# Tuning a nanobody against a Microbacterium phosphotyrosine protein phosphatase

The starting design is a 121-residue nanobody that uses its framework as well as its loops to sit on a Microbacterium phosphotyrosine protein phosphatase. Every structure and binding outcome here is predicted, not measured.

Target: MPPLHVLFVCSRNRLRSPTAEAVFRDWPGIEVASVGLKPDAEEVATPEDIAWADLILVMEPTHKRELSRRFVPQLRDTRVVVLGIPNDYGFMDADLVERLRRVVPRHLP

Starting nanobody: QVQLVESGGGLVQAGDSLRLSCAASGLTLSTYLVGWFRQAPGREREFVASILSSGRAFYGTDSVKGRFAISRDNAKNTMYLQMNSLKPEDTAVYYCAALDVSLGSPPKQYWGQGTQVTVSS

Co-folded model of the target and the binder:
């Protein structure tokens, strides 16, 4: 079975989405990546990234609205889920890891 | 038994370069979320750089990006921070850190003892 492609999205791809990528890297049956929506993001989202994804997990509702506005052709059948993870965490924050473990798995196969 | 040991710090002049090393034992760096932090006197510890298992690097601020480069040598179980064009503002104790993100375990942070970097004008 080919893996499900899961894309994590936040604004700058410097904290929340890379942490999510790291936590779920070894989840069975998926392939993970992360991007940011701002022009100064570490990895700026491209139409190719959006088209690659089978499932997109965004941190906040604003991210879903921005994706929907910018990537209409690529998002045709792609499921976009808002995780509701605010920008309140530092890097290497164990609380962020625990929150990700609580909210992400119910969306994965 | 987990141990992270930083080395390579020192006193340098503005504009110089340094390369920090973080040698790990008791854990495999490539399976952890790993990175560098720094703390200047009277300031909170701040994130400097991290590298994912994929080899992707990311940086805490734009002023660090472009001057610092993080890398990892998996065969030596060692993480590096190349610091170029050093400024007095980079003066800090630099720490390497690792976070166990494996599913099924409580997340646990591991920290090195720190290595001092002092940049004079």
């Amino acid at each position: 079975m080919p893996p499900l492609h899961v894309l994590f999205v936040c604004s700058r791809n410097r904290l929340r989405s890379p942490t999510a990528e790291a936590v779920f890297r070894d989840w069975p049956g998926i392939e993970v990546a992360s991007v940011g929506l701002k022009p100064d993001a570490e990895e700026v989202a491209t139409p190719e990234d959006i088209a690659w994804a089978d499932l997109i997990l965004v941190m906040e509702p604003t991210h879903k609205r921005e994706l929907s506005r910018r990537f209409v052709p690529q998002l045709r059948d792609t499921r976009v889920v808002v995780l509701g993870i605010p920008n309140d965490y530092g890097f290497m924050d164990a609380d962020l890891v625990e929150r990700l473990r609580r909210v992400v798995p119910r969306h994965l196969p | 038994q987990v141990q992270l040991v930083e080395s390579g710090g020192g006193l340098v002049q503005a504009g110089d370069s340094l390369r920090l090393s973080c040698a790990a034992s008791g854990l495999t760096l490539s399976t952890y979320l790993v990175g560098w932090f720094r703390q200047a006197p009277g300031r909170e510890r701040e994130f400097v750089a991290s590298i994912l298992s994929s080899g992707r690097a990311f940086y805490g601020t734009d002023s660090v990006k472009g001057r610092f480069a993080i890398s990892r040598d998996n065969a030596k179980n060692t993480m590096y921070l190349q610091m170029n064009s050093l400024k007095p503002e980079d003066t800090a104790v630099y720490y390497c850190a690792a976070l166990d993100v494996s599913l099924g375990s409580p997340p646990k942070q591991y920290w090195g003892q720190g290595t001092q970097v002092t940049v004079s004008s």

Numbering runs sequentially along each chain, not by an antibody scheme. The binder's Leu33, Phe37 and Phe47 gather around the target's Phe91–Met92 loop. CDR2 lies against target Pro18, Glu21 and Arg25, while CDR3 reaches the helices carrying Ala22, Val23 and Ala94 to Arg101. Each mutant is compared with the baseline, the best design so far, and all mutations are in the binder.

## 1. L52T, R56M, L103V

This triple mutant ranks worse. In CDR2, Met56 still touches target Glu43 but loses arginine's salt bridge to Glu21 and hydrogen bonds to Asn13 and Ser34. Thr52 gives up target Pro18, and Val103 in CDR3 leaves Trp27. Any of these losses could contribute.

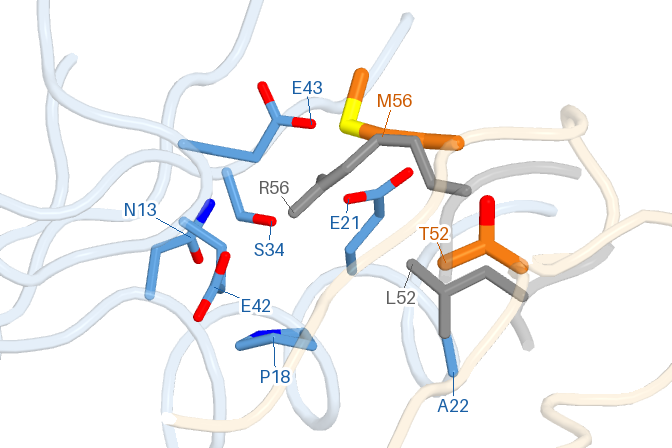
R56M and L52T near target Asn13, Pro18, Glu21 and Ser34, with old side chains gray, new ones orange and target residues blue. Each close-up shows one of several predicted models, with close polar atoms joined by dashes; only those that persist from model to model count as bonds in the text.

## 2. L103P

L103P ranks about level with the baseline, which stays. Proline abandons target Trp27 and only grazes Arg101, so the leucine's packing appears dispensable.

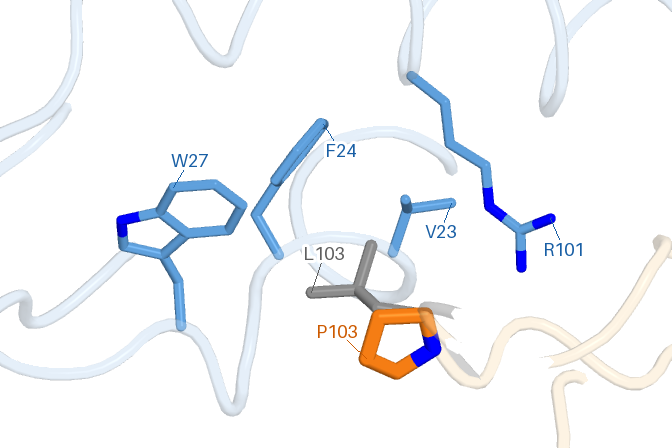
L103P beside target Trp27 and Arg101.

## 3. S54D, L99F, L103G

Together, S54D, L99F and L103G are expected to hurt badly. No reliable complex emerges, so explanations are tentative. Asp54 brings negative charge near target Glu21, Phe99 may crowd Met92, and glycine may loosen CDR3.

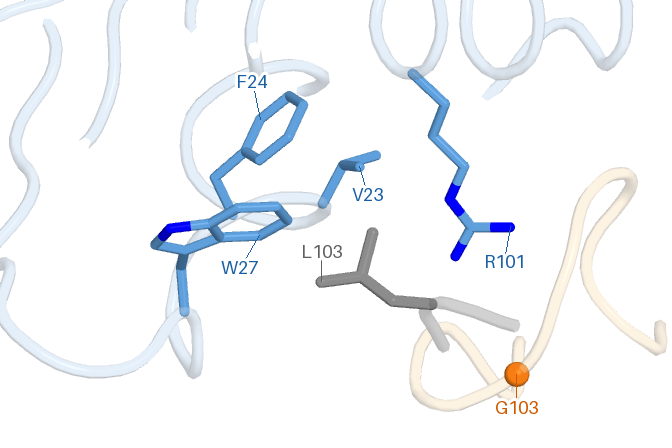
L103G with target Val23, Trp27 and Arg101.

## 4. L33V, L99Q, S105P

This combination ranks far worse, and its placement is uncertain. Leu33 in CDR1 and Leu99 in CDR3 ordinarily touch target Met92, and Ser105 makes a backbone hydrogen bond with Arg101 that proline could disturb. The effects cannot be separated.

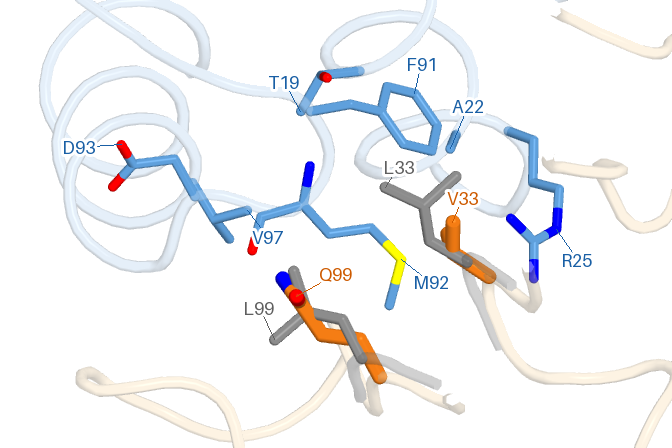
L33V and L99Q around target Phe91 and Met92.

## 5. T31V, P107F

With T31V and P107F, the nanobody is expected to be a much weaker binder and has no dependable pose. Thr31 only brushes target Arg25, whereas Pro107 nestles against Ala94, Val97, Glu98 and Arg101. Phenylalanine may be too bulky there.

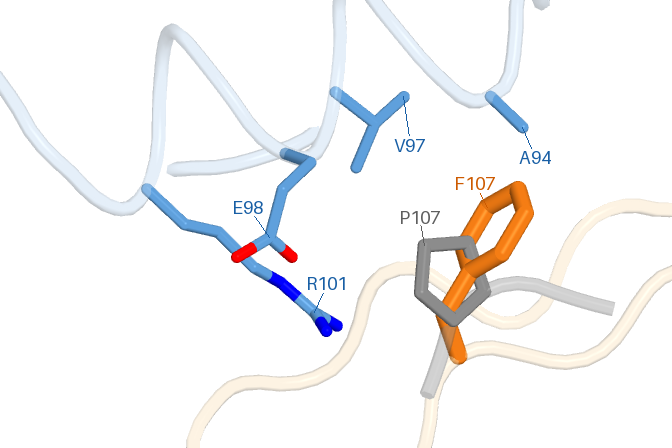
P107F facing target Ala94, Val97, Glu98 and Arg101.

## 6. L99Q, Q109T

L99Q with Q109T ranks better and becomes the baseline. The hydrogen bond to the backbone of target Met92 changes hands within CDR3: Thr109 lets it go and Gln99 picks it up. Glutamine is long enough to keep leucine's packing while offering an amide to the main chain.

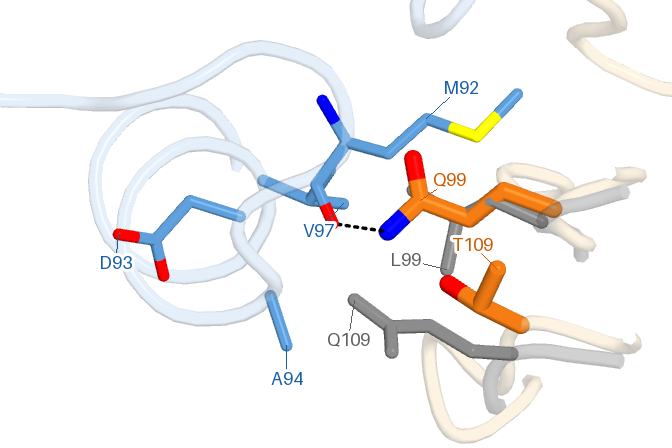
L99Q and Q109T near target Met92.

## 7. L52V

L52V alone is expected to hurt severely. Leucine rests on target Pro18 and Glu21, while valine holds no consistent contact. Both are hydrophobic, so the shorter, beta-branched side chain probably lacks the reach.

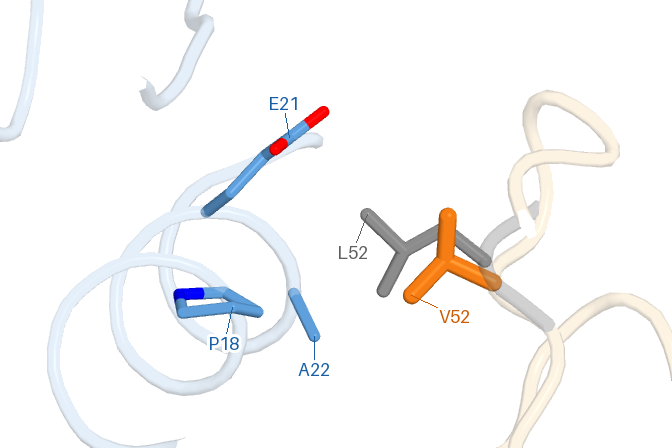
L52V opposite target Pro18, Glu21 and Ala22.

## 8. A57P

The A57P mutant is expected to be a stronger binder and is carried forward. Either residue merely skims target Glu42, so direct contacts do not explain the gain. Proline may steady CDR2 between Arg56 and Phe58. Binder Lys65 also leaves the like-charged target Arg14, though that happens in the L52V mutant too.

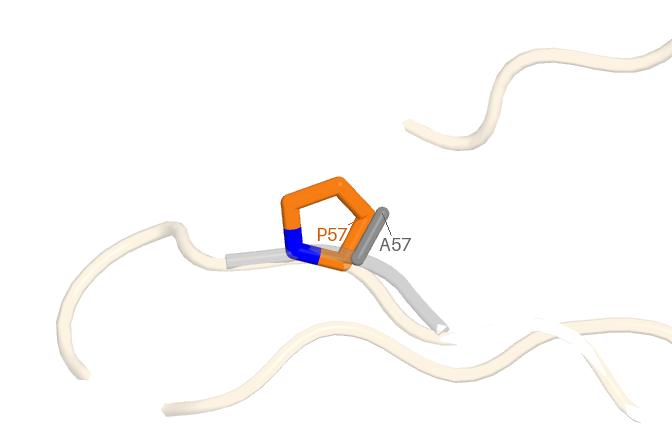
A57P, with no target residue close enough to draw.

## 9. R56S, L103F

R56S plus L103F ranks worse. Phe103 adds packing against the target's Trp27 and Pro105, but Ser56 loses arginine's links to Asn13, Glu21 and Ser34, and binder Lys65 again approaches target Arg14. The polar losses plausibly outweigh the added surface.

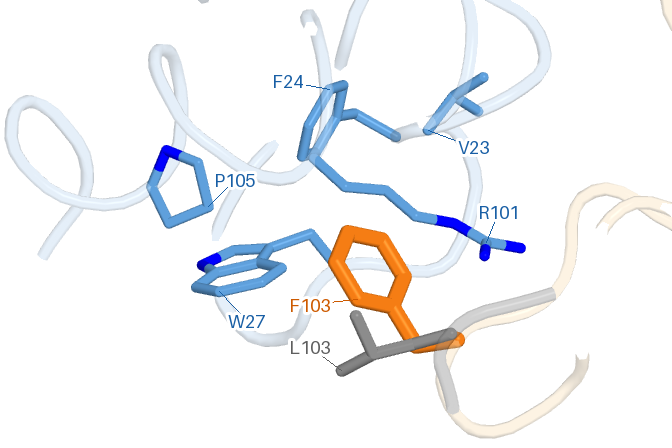
L103F among target Trp27, Arg101 and Pro105.

## 10. L52E, S105L, P106A

These mutations are expected to hurt greatly, and the model finds no convincing pose. Glu52 would put a carboxylate beside target Glu21, a likely repulsion, although the CDR3 changes near target Arg101 may also matter.

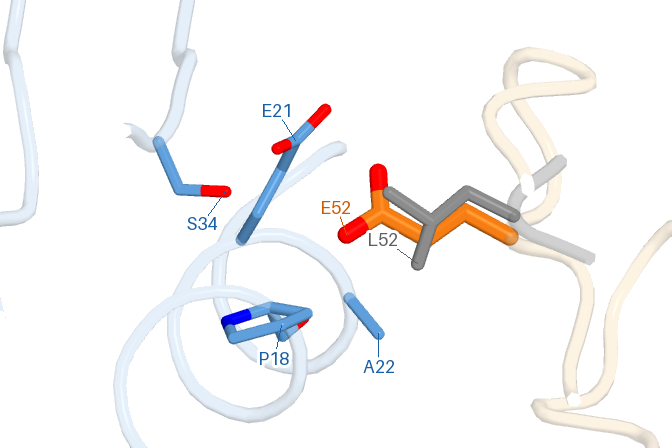
L52E laid onto the earlier design's pose, near target Pro18 and Glu21.

## 11. Q99L

The reversion Q99L ranks far worse. Leucine still packs against target Met92 but cannot hydrogen bond to its backbone, and Gln109 is no longer there to do so. Binder Val101 also slips off target Val97, and Leu103 off Arg101. In this baseline, Gln99 seems to anchor the loop.

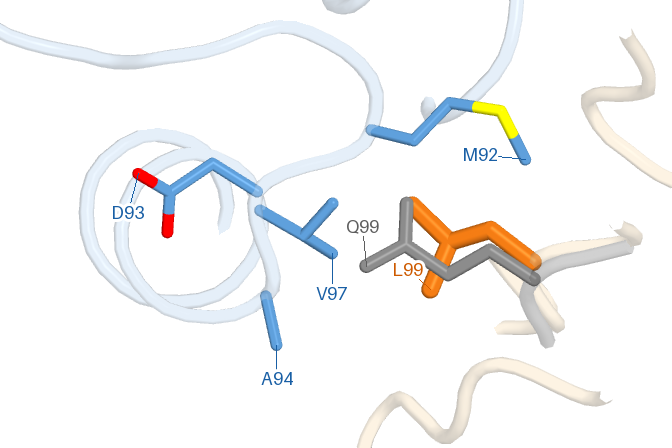
Q99L next to target Met92 and Val97.

## 12. L33F, F58D, A98L

A much weaker binder is expected from L33F, F58D and A98L, with no trustworthy placement. Phe58 in CDR2 spans target Arg14, Pro18, Glu42 and Phe91, and aspartate would trade that broad ring for a charge near Glu42. The larger Phe33 and Leu98 could also crowd target Met92.

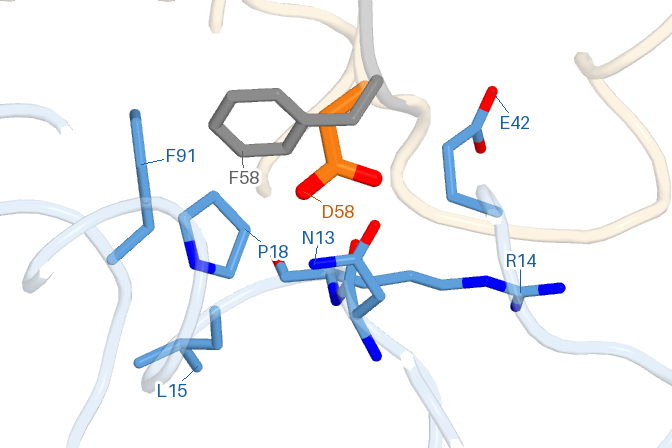
F58D laid onto the earlier design's pose, among target Arg14, Pro18, Glu42 and Phe91.

## 13. V101I, L103P, P106A

This CDR3 mutant ranks better, and all its mutations join the baseline. Ile101 keeps valine's packing on target Ala22, Val23 and Val97 and its backbone hydrogen bond to Arg101. Pro103 and Ala106 hardly touch the target. Isoleucine may fill the hydrophobic patch more fully, but the contacts do not single out a cause.

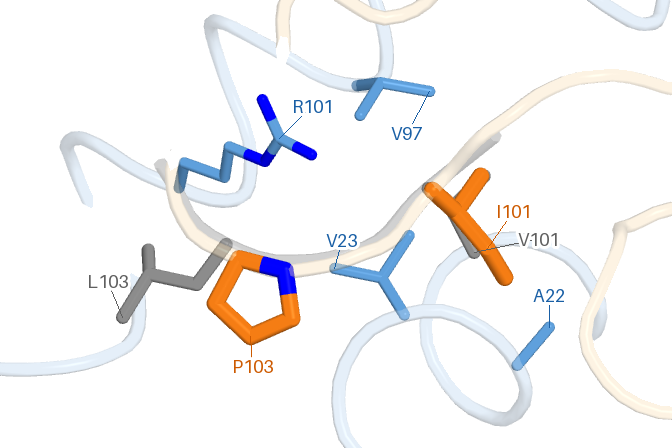
V101I and L103P with target Ala22, Val23, Val97 and Arg101.

## 14. P57K, S102T

P57K with S102T is expected to hurt considerably. Locally, little changes: Lys57 skims target Glu42, and Thr102 keeps the backbone bond to Arg101. Elsewhere in CDR2, Leu52 loses target Pro18 and Phe58 loses Arg14 and Phe91, despite new contacts with Asn13 and the Ser34 backbone. This fits the idea that proline holds the loop in shape, without proving it.

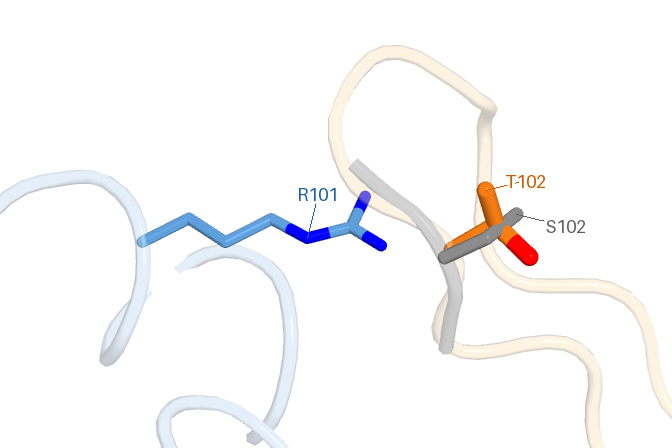
S102T beside target Arg101.

## 15. S50N, R56T

The S50N, R56T mutant ranks far worse and cannot be placed with confidence. Threonine is too short and lacks the charge to reproduce Arg56's network around target Glu21, while Asn50 may fit poorly where the small serine meets Phe91.

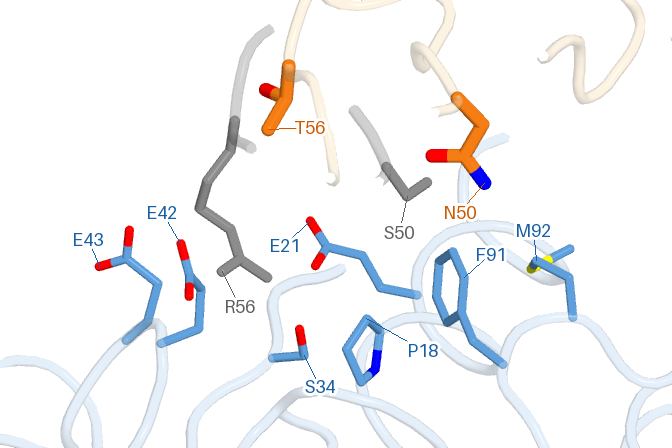
R56T and S50N near target Glu21, Ser34 and Phe91.

## 16. Q99I, I101E, P107Y

Combining Q99I, I101E and P107Y is expected to give a far weaker binder, with no settled pose. Each has a plausible cost. Ile99 lacks the amide for target Met92, Glu101 puts charge on a hydrophobic patch, and Tyr107 adds bulk against the Ala94 helix.

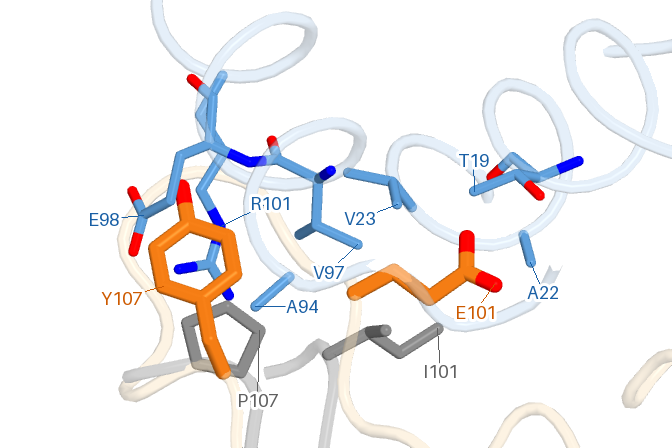
I101E and P107Y laid onto the earlier design's pose, near target Ala22, Val23, Ala94 and Val97.

## 17. L52W, I101L, S102T

This mutant ranks far worse, without a credible complex. Tryptophan may overfill the space at target Pro18 and Glu21, though the changes to Ile101 and Ser102, whose backbones bond to target Arg101, could share the blame.

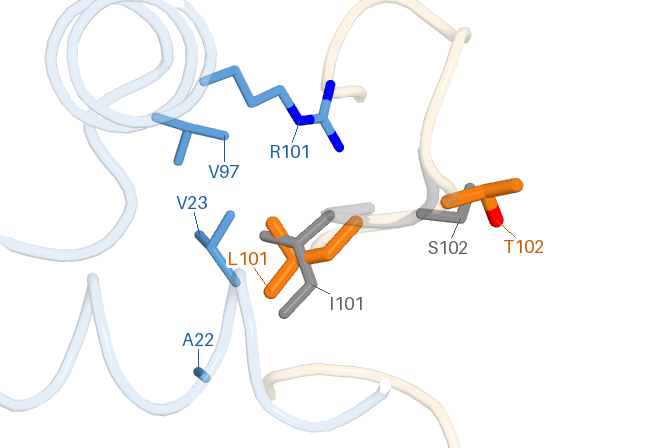
I101L and S102T near target Ala22, Val23, Val97 and Arg101.

## The final design

The best design is mutant 13, carrying A57P, L99Q, V101I, L103P, P106A and Q109T. It ranks far better than the start, and its interface is confidently predicted.

Final nanobody: QVQLVESGGGLVQAGDSLRLSCAASGLTLSTYLVGWFRQAPGREREFVASILSSGRPFYGTDSVKGRFAISRDNAKNTMYLQMNSLKPEDTAVYYCAAQDISPGSAPKTYWGQGTQVTVSS

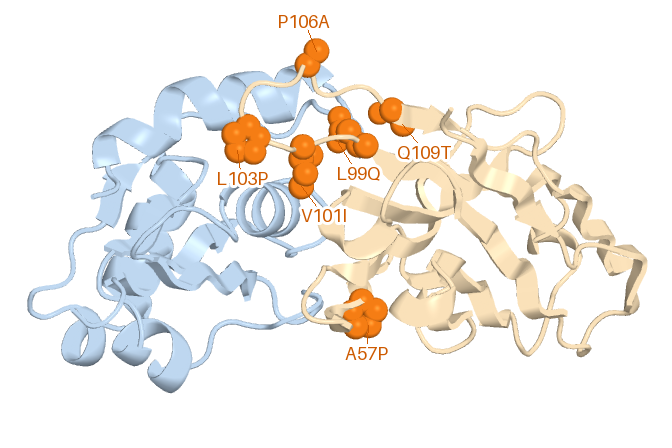
The final complex, with the target pale blue, the binder pale orange and side chains that differ from the start as orange spheres.

## What this target wants

The predictions favor a hydrophobic cradle for target Phe91 and Met92, built from binder Leu33, Phe37, Phe47 and Phe58, with Gln99 bonding to the Met92 backbone. In CDR2 they favor leucine at 52, long enough to reach target Pro18, and proline at 57. Arginine at 56 suits the polar patch of target Asn13, Glu21 and Ser34, although it is never changed alone.

In CDR3, the favored arrangement has a beta-branched hydrophobe at 101 against target Ala22, Val23 and Val97, a compact proline at 107, and backbone hydrogen bonds to target Arg101. Position 103 appears to need little contact.

The clearest things to avoid are shortening Leu52 and leaving the target's Met92 backbone without a partner. On weaker evidence from combined mutations, the predictions also disfavor acidic residues near target Glu21 or Glu42 and large aromatics at binder positions 52 and 107.